# Nanobody recognition of a DUF4258 domain-containing protein

The target was a DUF4258 domain-containing protein from Methanomicrobia.

Target sequence: MDYDKIKKLTKEKKILITDHAWEAIDKREISTKEVISVILNGEIIEEYKEDKPCPSSLILGFVGSRSIHVLVALCKEHIRIITTYEPDAAKWVDYRFRKKEGK

Starting nanobody, numbered sequentially along the chain: QVQLVESGGGVVQPGRSLRLSCAASGFTDNVLQEGWYRQAPGKQRELVASIYFLVGSINYADSVKGRFTISRDNSKNTMYLQMNSLKPEDTAVYYCAKDQLVEDYVIKRYWGQGTQVTVSS

The predicted pose of the binder on its target:
């Protein structure tokens, strides 16, 4: 996934926030300012090349003391913010590595 | 002070048409997306149709494709929803919304007050 292109499109304001992402922003009290900061300053920790309508990446970033994941789809001429949340320690090690299923 | 005002709702019989208008004032040139949403009693709000300005794409909910058309008139700063072949399941309060970049890294979604559309015999 071309992270430089994601950042470029974000700076050019070619951003679509999906309705699901708006619900996540409201429900989890994560601001659009925090979401965009994560996109511009974070790191890609997972990629989902088979996602539709466009391939997506999970980006980890930190804003103050908050750890935040943002799922971003990279389309030809824009990005789509798909969802955002604070990573759950029950599912993630160091905010970036998925815990294995089971015990 | 930004404002969105919907109009054009009403009570109509199945198969008829309505045109909704959304008059906007106070918005800057930094509008990223605008669209129509609806909420039926006891249901969650859903997207009906949207325009994404910088990409020029239009998106419709599957339930309205081929029947509804979103459009805008920049000279009047007004967005429209042409609703043809109306069905009882289209009954809802219809809202317009705009996403505006109000400063670096801050995007706000603004809503109108809504207009009721009722489709019944």
């Amino acid at each position: 996934m071309d992270y430089d292109k994601i950042k470029k499109l974000t700076k050019e304001k070619k951003i679509l926030i999906t309705d699901h992402a708006w619900e996540a922003i409201d429900k989890r009290e994560i601001s659009t300012k925090e979401v965009i900061s994560v996109i511009l300053n974070g790191e890609i920790i997972e990629e989902y090349k088979e996602d539709k309508p466009c391939p997506s990446s999970l980006i980890l970033g930190f804003v103050g003391s908050r750890s935040i994941h943002v799922l971003v789809a990279l389309c030809k001429e824009h990005i789509r913010i798909i969802t955002t949340y604070e990573p759950d320690a029950a599912k993630w090690v160091d905010y970036r590595f998925r815990k294995k299923e089971g015990k | 002070q930004v404002q969105l005002v919907e109009s054009g709702g009403g009570v109509v019989q199945p198969g008829r048409s309505l045109r909704l208008s959304c008059a906007a004032s106070g918005f800057t040139d930094n509008v990223l997306q605008e669209g129509w949403y609806r909420q039926a009693p006891g249901k969650q709000r859903e997207l009906v149709a949207s325009i994404y300005f910088l990409v020029g794409s239009i998106n419709y909910a599957d339930s309205v494709k081929g029947r509804f058309t979103i459009s805008r008139d920049n000279s009047k700063n007004t967005m429209y929803l042409q609703m043809n072949s109306l069905k009882p399941e289209d009954t809802a309060v219809y809202y317009c919304a705009k996403d505006q970049l109000v400063e670096d890294y801050v995007i706000k979604r603004y809503w109108g007050q809504g207009t009721q559309v009722t489709v019944s015999s």

All structures and effects on binding described here were computed, and none was tested by experiment.

## The three binding loops

The first step substituted D to N at position 99, in the binder's CDR3, where the aspartate lay against target W22 and formed a hydrogen bond with it. The variant scored level with the starting design, which remained the current lead. Asparagine kept the packing without the hydrogen bond, suggesting that this bond contributed little.

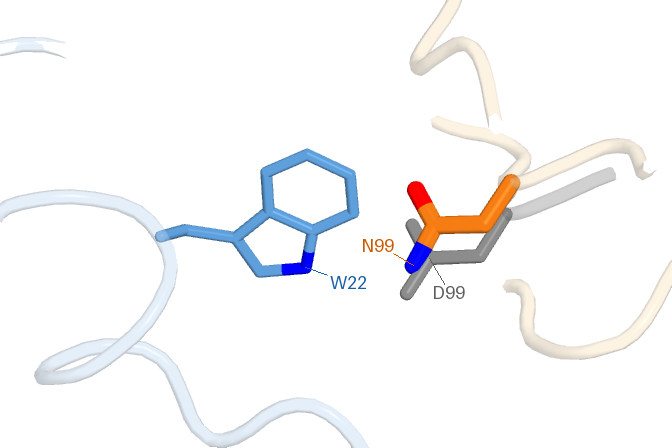
D to N at position 99 beside target W22, with the old side chain gray, the new one orange and target residues blue. In every panel, a dashed line is a polar contact in that particular model; the discussion ignores those that don't recur across predictions.

In CDR1, L to I at position 32 altered a residue that only grazed target K13 and I15. It came out behind in the prediction and was dropped. The variant could not be placed reliably on the target, and leucine's faint contacts did not explain the loss.

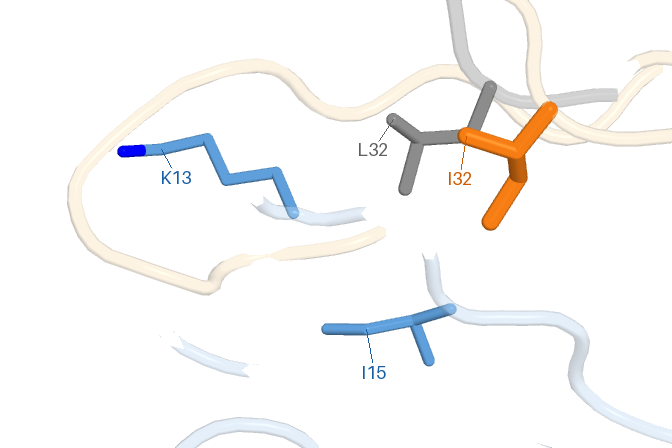
L to I at position 32, near target K13 and I15.

The next step paired Y to L at position 52 with R to F at position 109. The CDR2 tyrosine had rested on target K14, I15, L16 and H78 and hydrogen-bonded to the I15 backbone, while the CDR3 arginine had formed a salt bridge with target D19 and leaned on W22. The pair scored about even with the current lead and was not kept. L52 retained target L16 and H78, and F109 retained W22, but the salt bridge disappeared, as did the hydrogen bond from binder Y37 to D19. These polar links may have been dispensable, or one substitution may have offset the other.

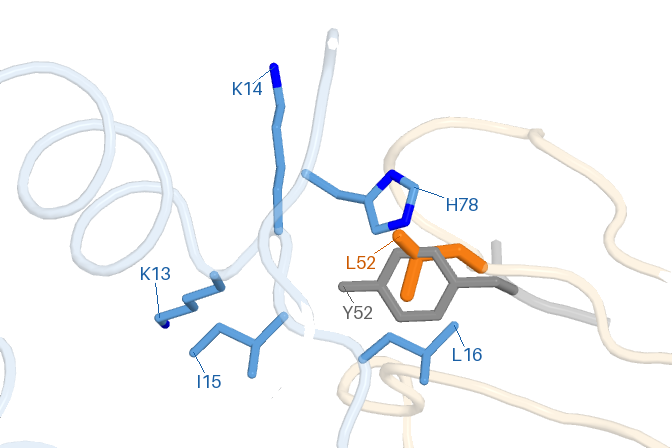
Y to L at position 52, among target K13, K14, I15, L16 and H78.

K to L at position 108 replaced a CDR3 lysine that just brushed target W22. The prediction was essentially unchanged, and the lysine stayed. Leucine made equally little contact, as expected of a position peripheral to the interface.

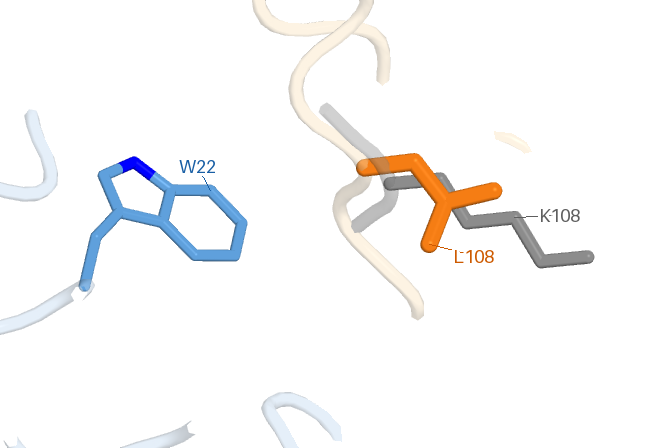
K to L at position 108, near target W22.

## The target's L16 strand and the D19 helix

Y to H at position 52 was combined with R to G at position 109, replacing the tyrosine over target I15 and L16 and the arginine beside D19 and W22. This variant scored far below the current lead. No dependable bound arrangement emerged. Glycine would have left W22 less covered, and histidine may have been too polar for the L16 patch, but the two effects could not be separated.

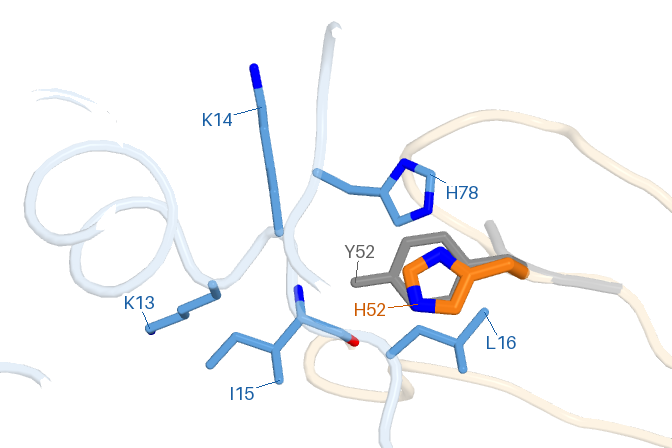
Y to H at position 52, overlaid on the current lead's pose with target K13, K14, I15, L16 and H78.

On its own, R to P at position 109 removed the same partner of target D19 and W22. It was predicted to destabilize the complex greatly, and the arginine was retained. The model settled on no clear binding mode. Since phenylalanine had been tolerated here in a pair, proline's constrained backbone or smaller packing surface seemed a likelier cause than the lost charge.

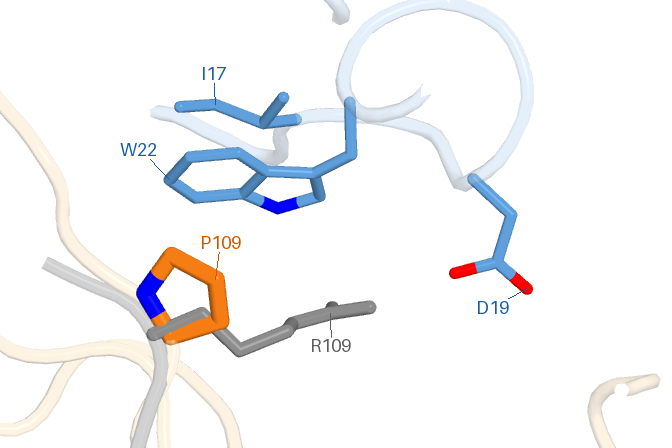
R to P at position 109, overlaid on the current lead's pose with target I17, D19 and W22.

Y to F at position 52 removed only the hydroxyl from the tyrosine that touched target K14, I15, L16 and H78 and bonded to the I15 backbone. The variant came out far ahead in the prediction and became the current lead. Phenylalanine lay against I15, L16 and H78 with no hydrogen bond. Burying a hydroxyl means giving up its bonds to water, and the backbone bond perhaps had not repaid that cost on this largely nonpolar patch.

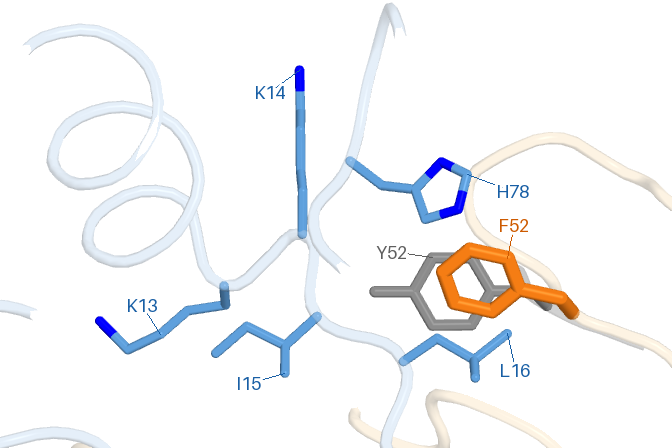
Y to F at position 52, among target K13, K14, I15, L16 and H78.

## CDR3 along the target's T32 helix

I to T at position 107 changed a side chain nestled among target I15, I17, W22 and T32, in a residue that also made a backbone hydrogen bond to T32. The result scored far below the current lead. Its placement on the target was uncertain, but threonine was probably too small and polar for this hydrophobic cluster.

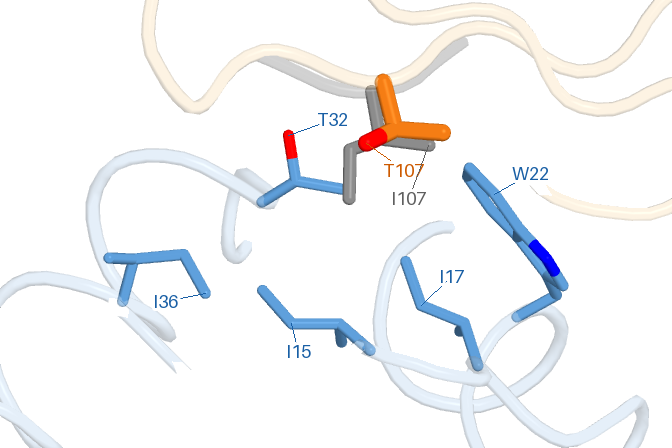
I to T at position 107, surrounded by target I15, I17, W22, T32 and I36.

One residue earlier, V to S at position 106 replaced a valine resting on target K33. It came out neither ahead nor behind in the prediction, and the valine stayed. Serine only skimmed target T32, and binder I107 lost contact with I15. The valine's packing against a flexible lysine was apparently worth little.

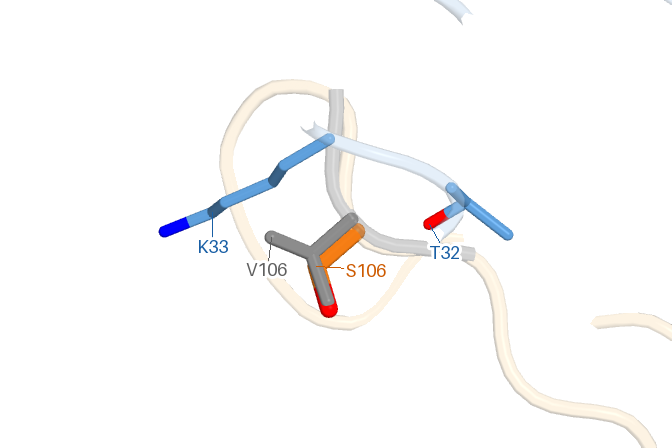
V to S at position 106, beside target T32 and K33.

Y to T at position 105 exchanged a ring that spanned target K11, K13, I36 and L40. The substitution was predicted to destabilize the complex severely. Threonine made only glancing contact with target T32, K33 and I36, although binder N30 and L32 gained contacts with K13. The short side chain probably could not cover the nonpolar surface of I36 and L40.

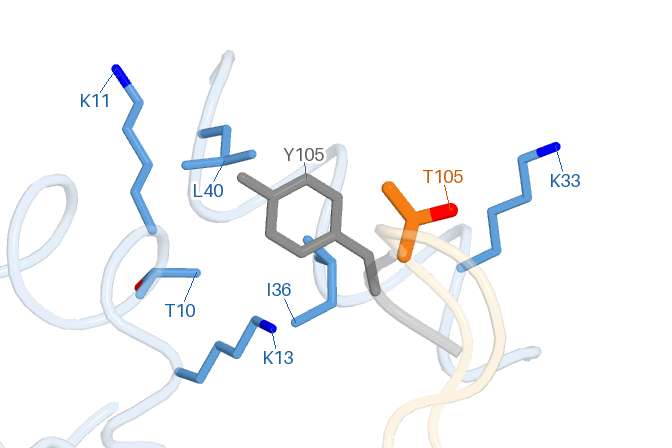
Y to T at position 105, with target T10, K11, K13, K33, I36 and L40.

The following step, I to N at position 107, again changed the residue held among target I15, I17, W22 and T32. It fell far behind in the prediction, leaving the current lead in place. No reliable complex was obtained. Asparagine is close to isoleucine in size, so together with threonine it pointed to a need for hydrophobic character here.

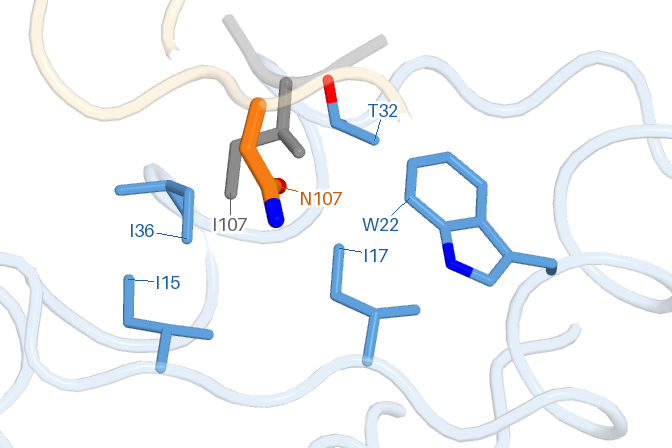
I to N at position 107, surrounded by target I15, I17, W22, T32 and I36.

## Aromatic residues across the interface

Q to Y at position 33 came together with F to L at position 53. The CDR1 glutamine had touched target L16, whereas the CDR2 phenylalanine had no consistent partner on the target. The pair scored above the current lead and replaced it. Y33 also lay against L16, and L53 still made no lasting contact. A ring may have covered L16 better than an amide did, but neither substitution could be credited alone.

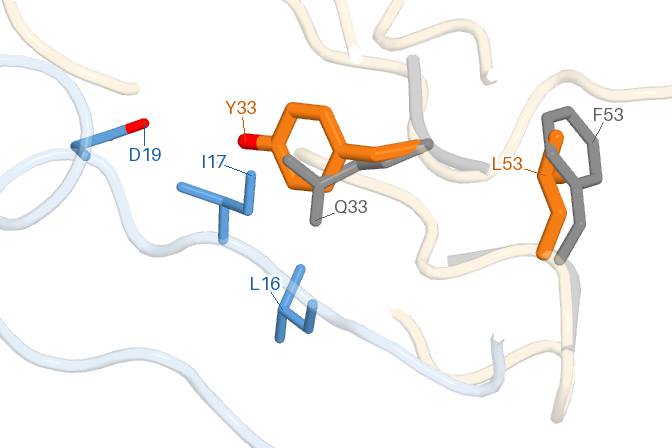
Q to Y at position 33 and F to L at position 53, with target L16, I17 and D19.

Y to W at position 105 enlarged a residue that now touched target T10, K11, K13, I36 and L40 and made backbone hydrogen bonds to T32 and K33. The variant scored on a par with the current lead and was not adopted. Tryptophan preserved both bonds and most of the packing, suggesting that either large aromatic ring could serve.

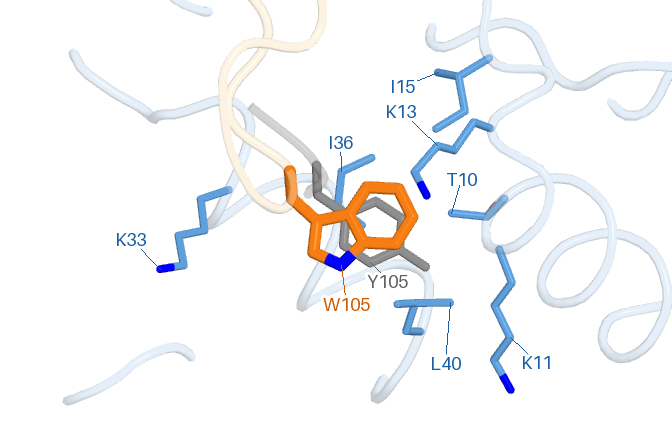
Y to W at position 105, with target T10, K11, K13, I15, K33, I36 and L40.

D to I at position 99 replaced the aspartate that touched and hydrogen-bonded to target W22. In the prediction it came out far behind. Isoleucine still contacted W22 without the bond, and binder Y105 lost contact with target K13. Asparagine had given up the same bond harmlessly, so the penalty more likely arose from a branched, nonpolar side chain at a site suited to a compact polar one.

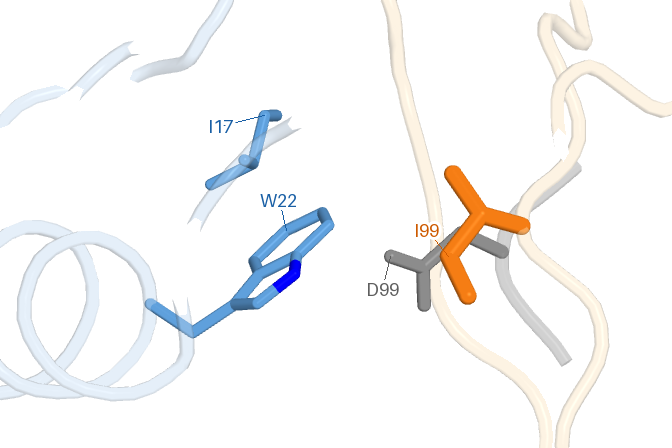
D to I at position 99, beside target I17 and W22.

## Around the target's K13 and K14 loop

In CDR2, L to P at position 54 changed a residue lying against target K14. The substitution was predicted to stabilize the complex and was carried forward. Proline kept that contact, while binder F52 gained target K14, binder V55 gained E77, and binder Y33 lost L16. Proline may have stiffened the loop in a shape that seated its neighbors better.

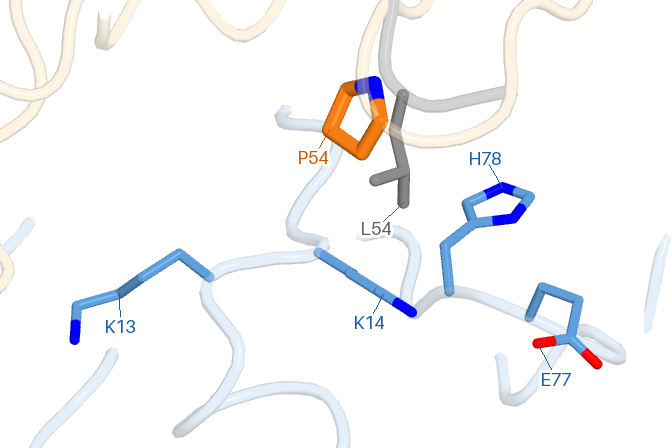
L to P at position 54, with target K13, K14, E77 and H78.

D to S at position 104 accompanied Y to R at position 105. The aspartate had formed a salt bridge with target K13, and the tyrosine had covered T10, K13, I36 and L40. The pair scored far below the current lead. With no trustworthy pose, the cause could only be inferred: the substitutions removed an acid and an aromatic ring while adding positive charge near target lysines, and either could have been responsible.

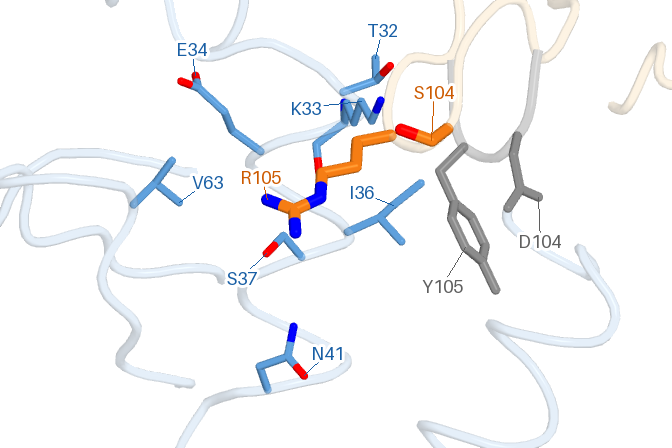
D to S at position 104 and Y to R at position 105, overlaid on the current lead's pose near target T32, K33, E34 and I36.

P to D at position 54 put an acid in place of the proline touching target K14. This step was predicted to destabilize the complex strongly, so the proline stayed. Aspartate still touched K14 but formed no salt bridge. Both leucine and proline had fared better, suggesting that the site favored nonpolar contact with the lysine's carbon chain.

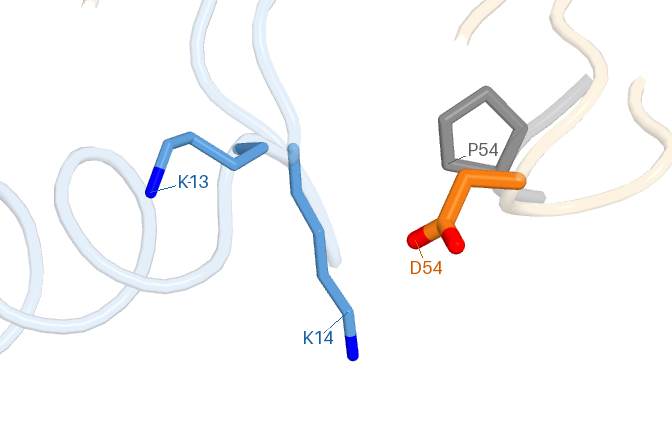
P to D at position 54, beside target K13 and K14.

## The interface as a whole

The best design of the series scored far above the start. It carried Q to Y at position 33, Y to F at position 52, F to L at position 53 and L to P at position 54, and its interface was modeled with confidence.

Final sequence: QVQLVESGGGVVQPGRSLRLSCAASGFTDNVLYEGWYRQAPGKQRELVASIFLPVGSINYADSVKGRFTISRDNSKNTMYLQMNSLKPEDTAVYYCAKDQLVEDYVIKRYWGQGTQVTVSS

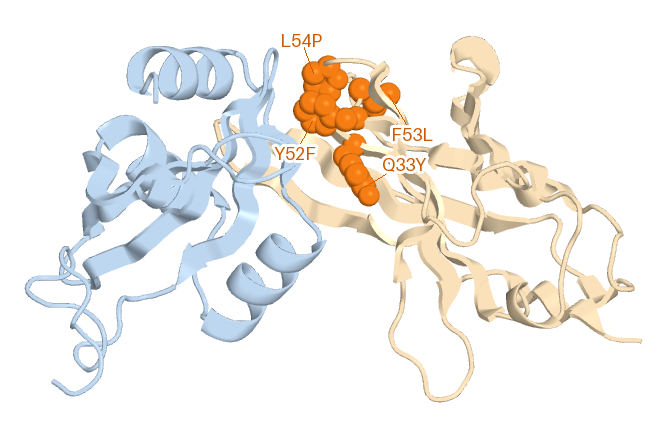
The final complex, with the target pale blue, the binder pale orange and side chains that differ from the start as orange spheres.

The predictions favored a binder built around three hydrophobic contacts: phenylalanine at position 52 over target I15, L16 and H78, a large aromatic at 105 over target I36 and L40, and isoleucine at 107 against target I17, W22 and T32. Backbone hydrogen bonds from positions 105 and 107 tied CDR3 to the T32 helix. Proline was preferred at 54, and a compact polar residue at 99. Binder D104 and R109 paired with target K13 and D19, although neither salt bridge was shown to be essential, and positions 106 and 108 tolerated the changes tried.

The predictions argued against polar residues at 107, a short side chain at 105, aspartate at 54, isoleucine at 32 or 99, and proline at 109. On this surface, well-fitted nonpolar packing appeared to count for more than side-chain hydrogen bonds.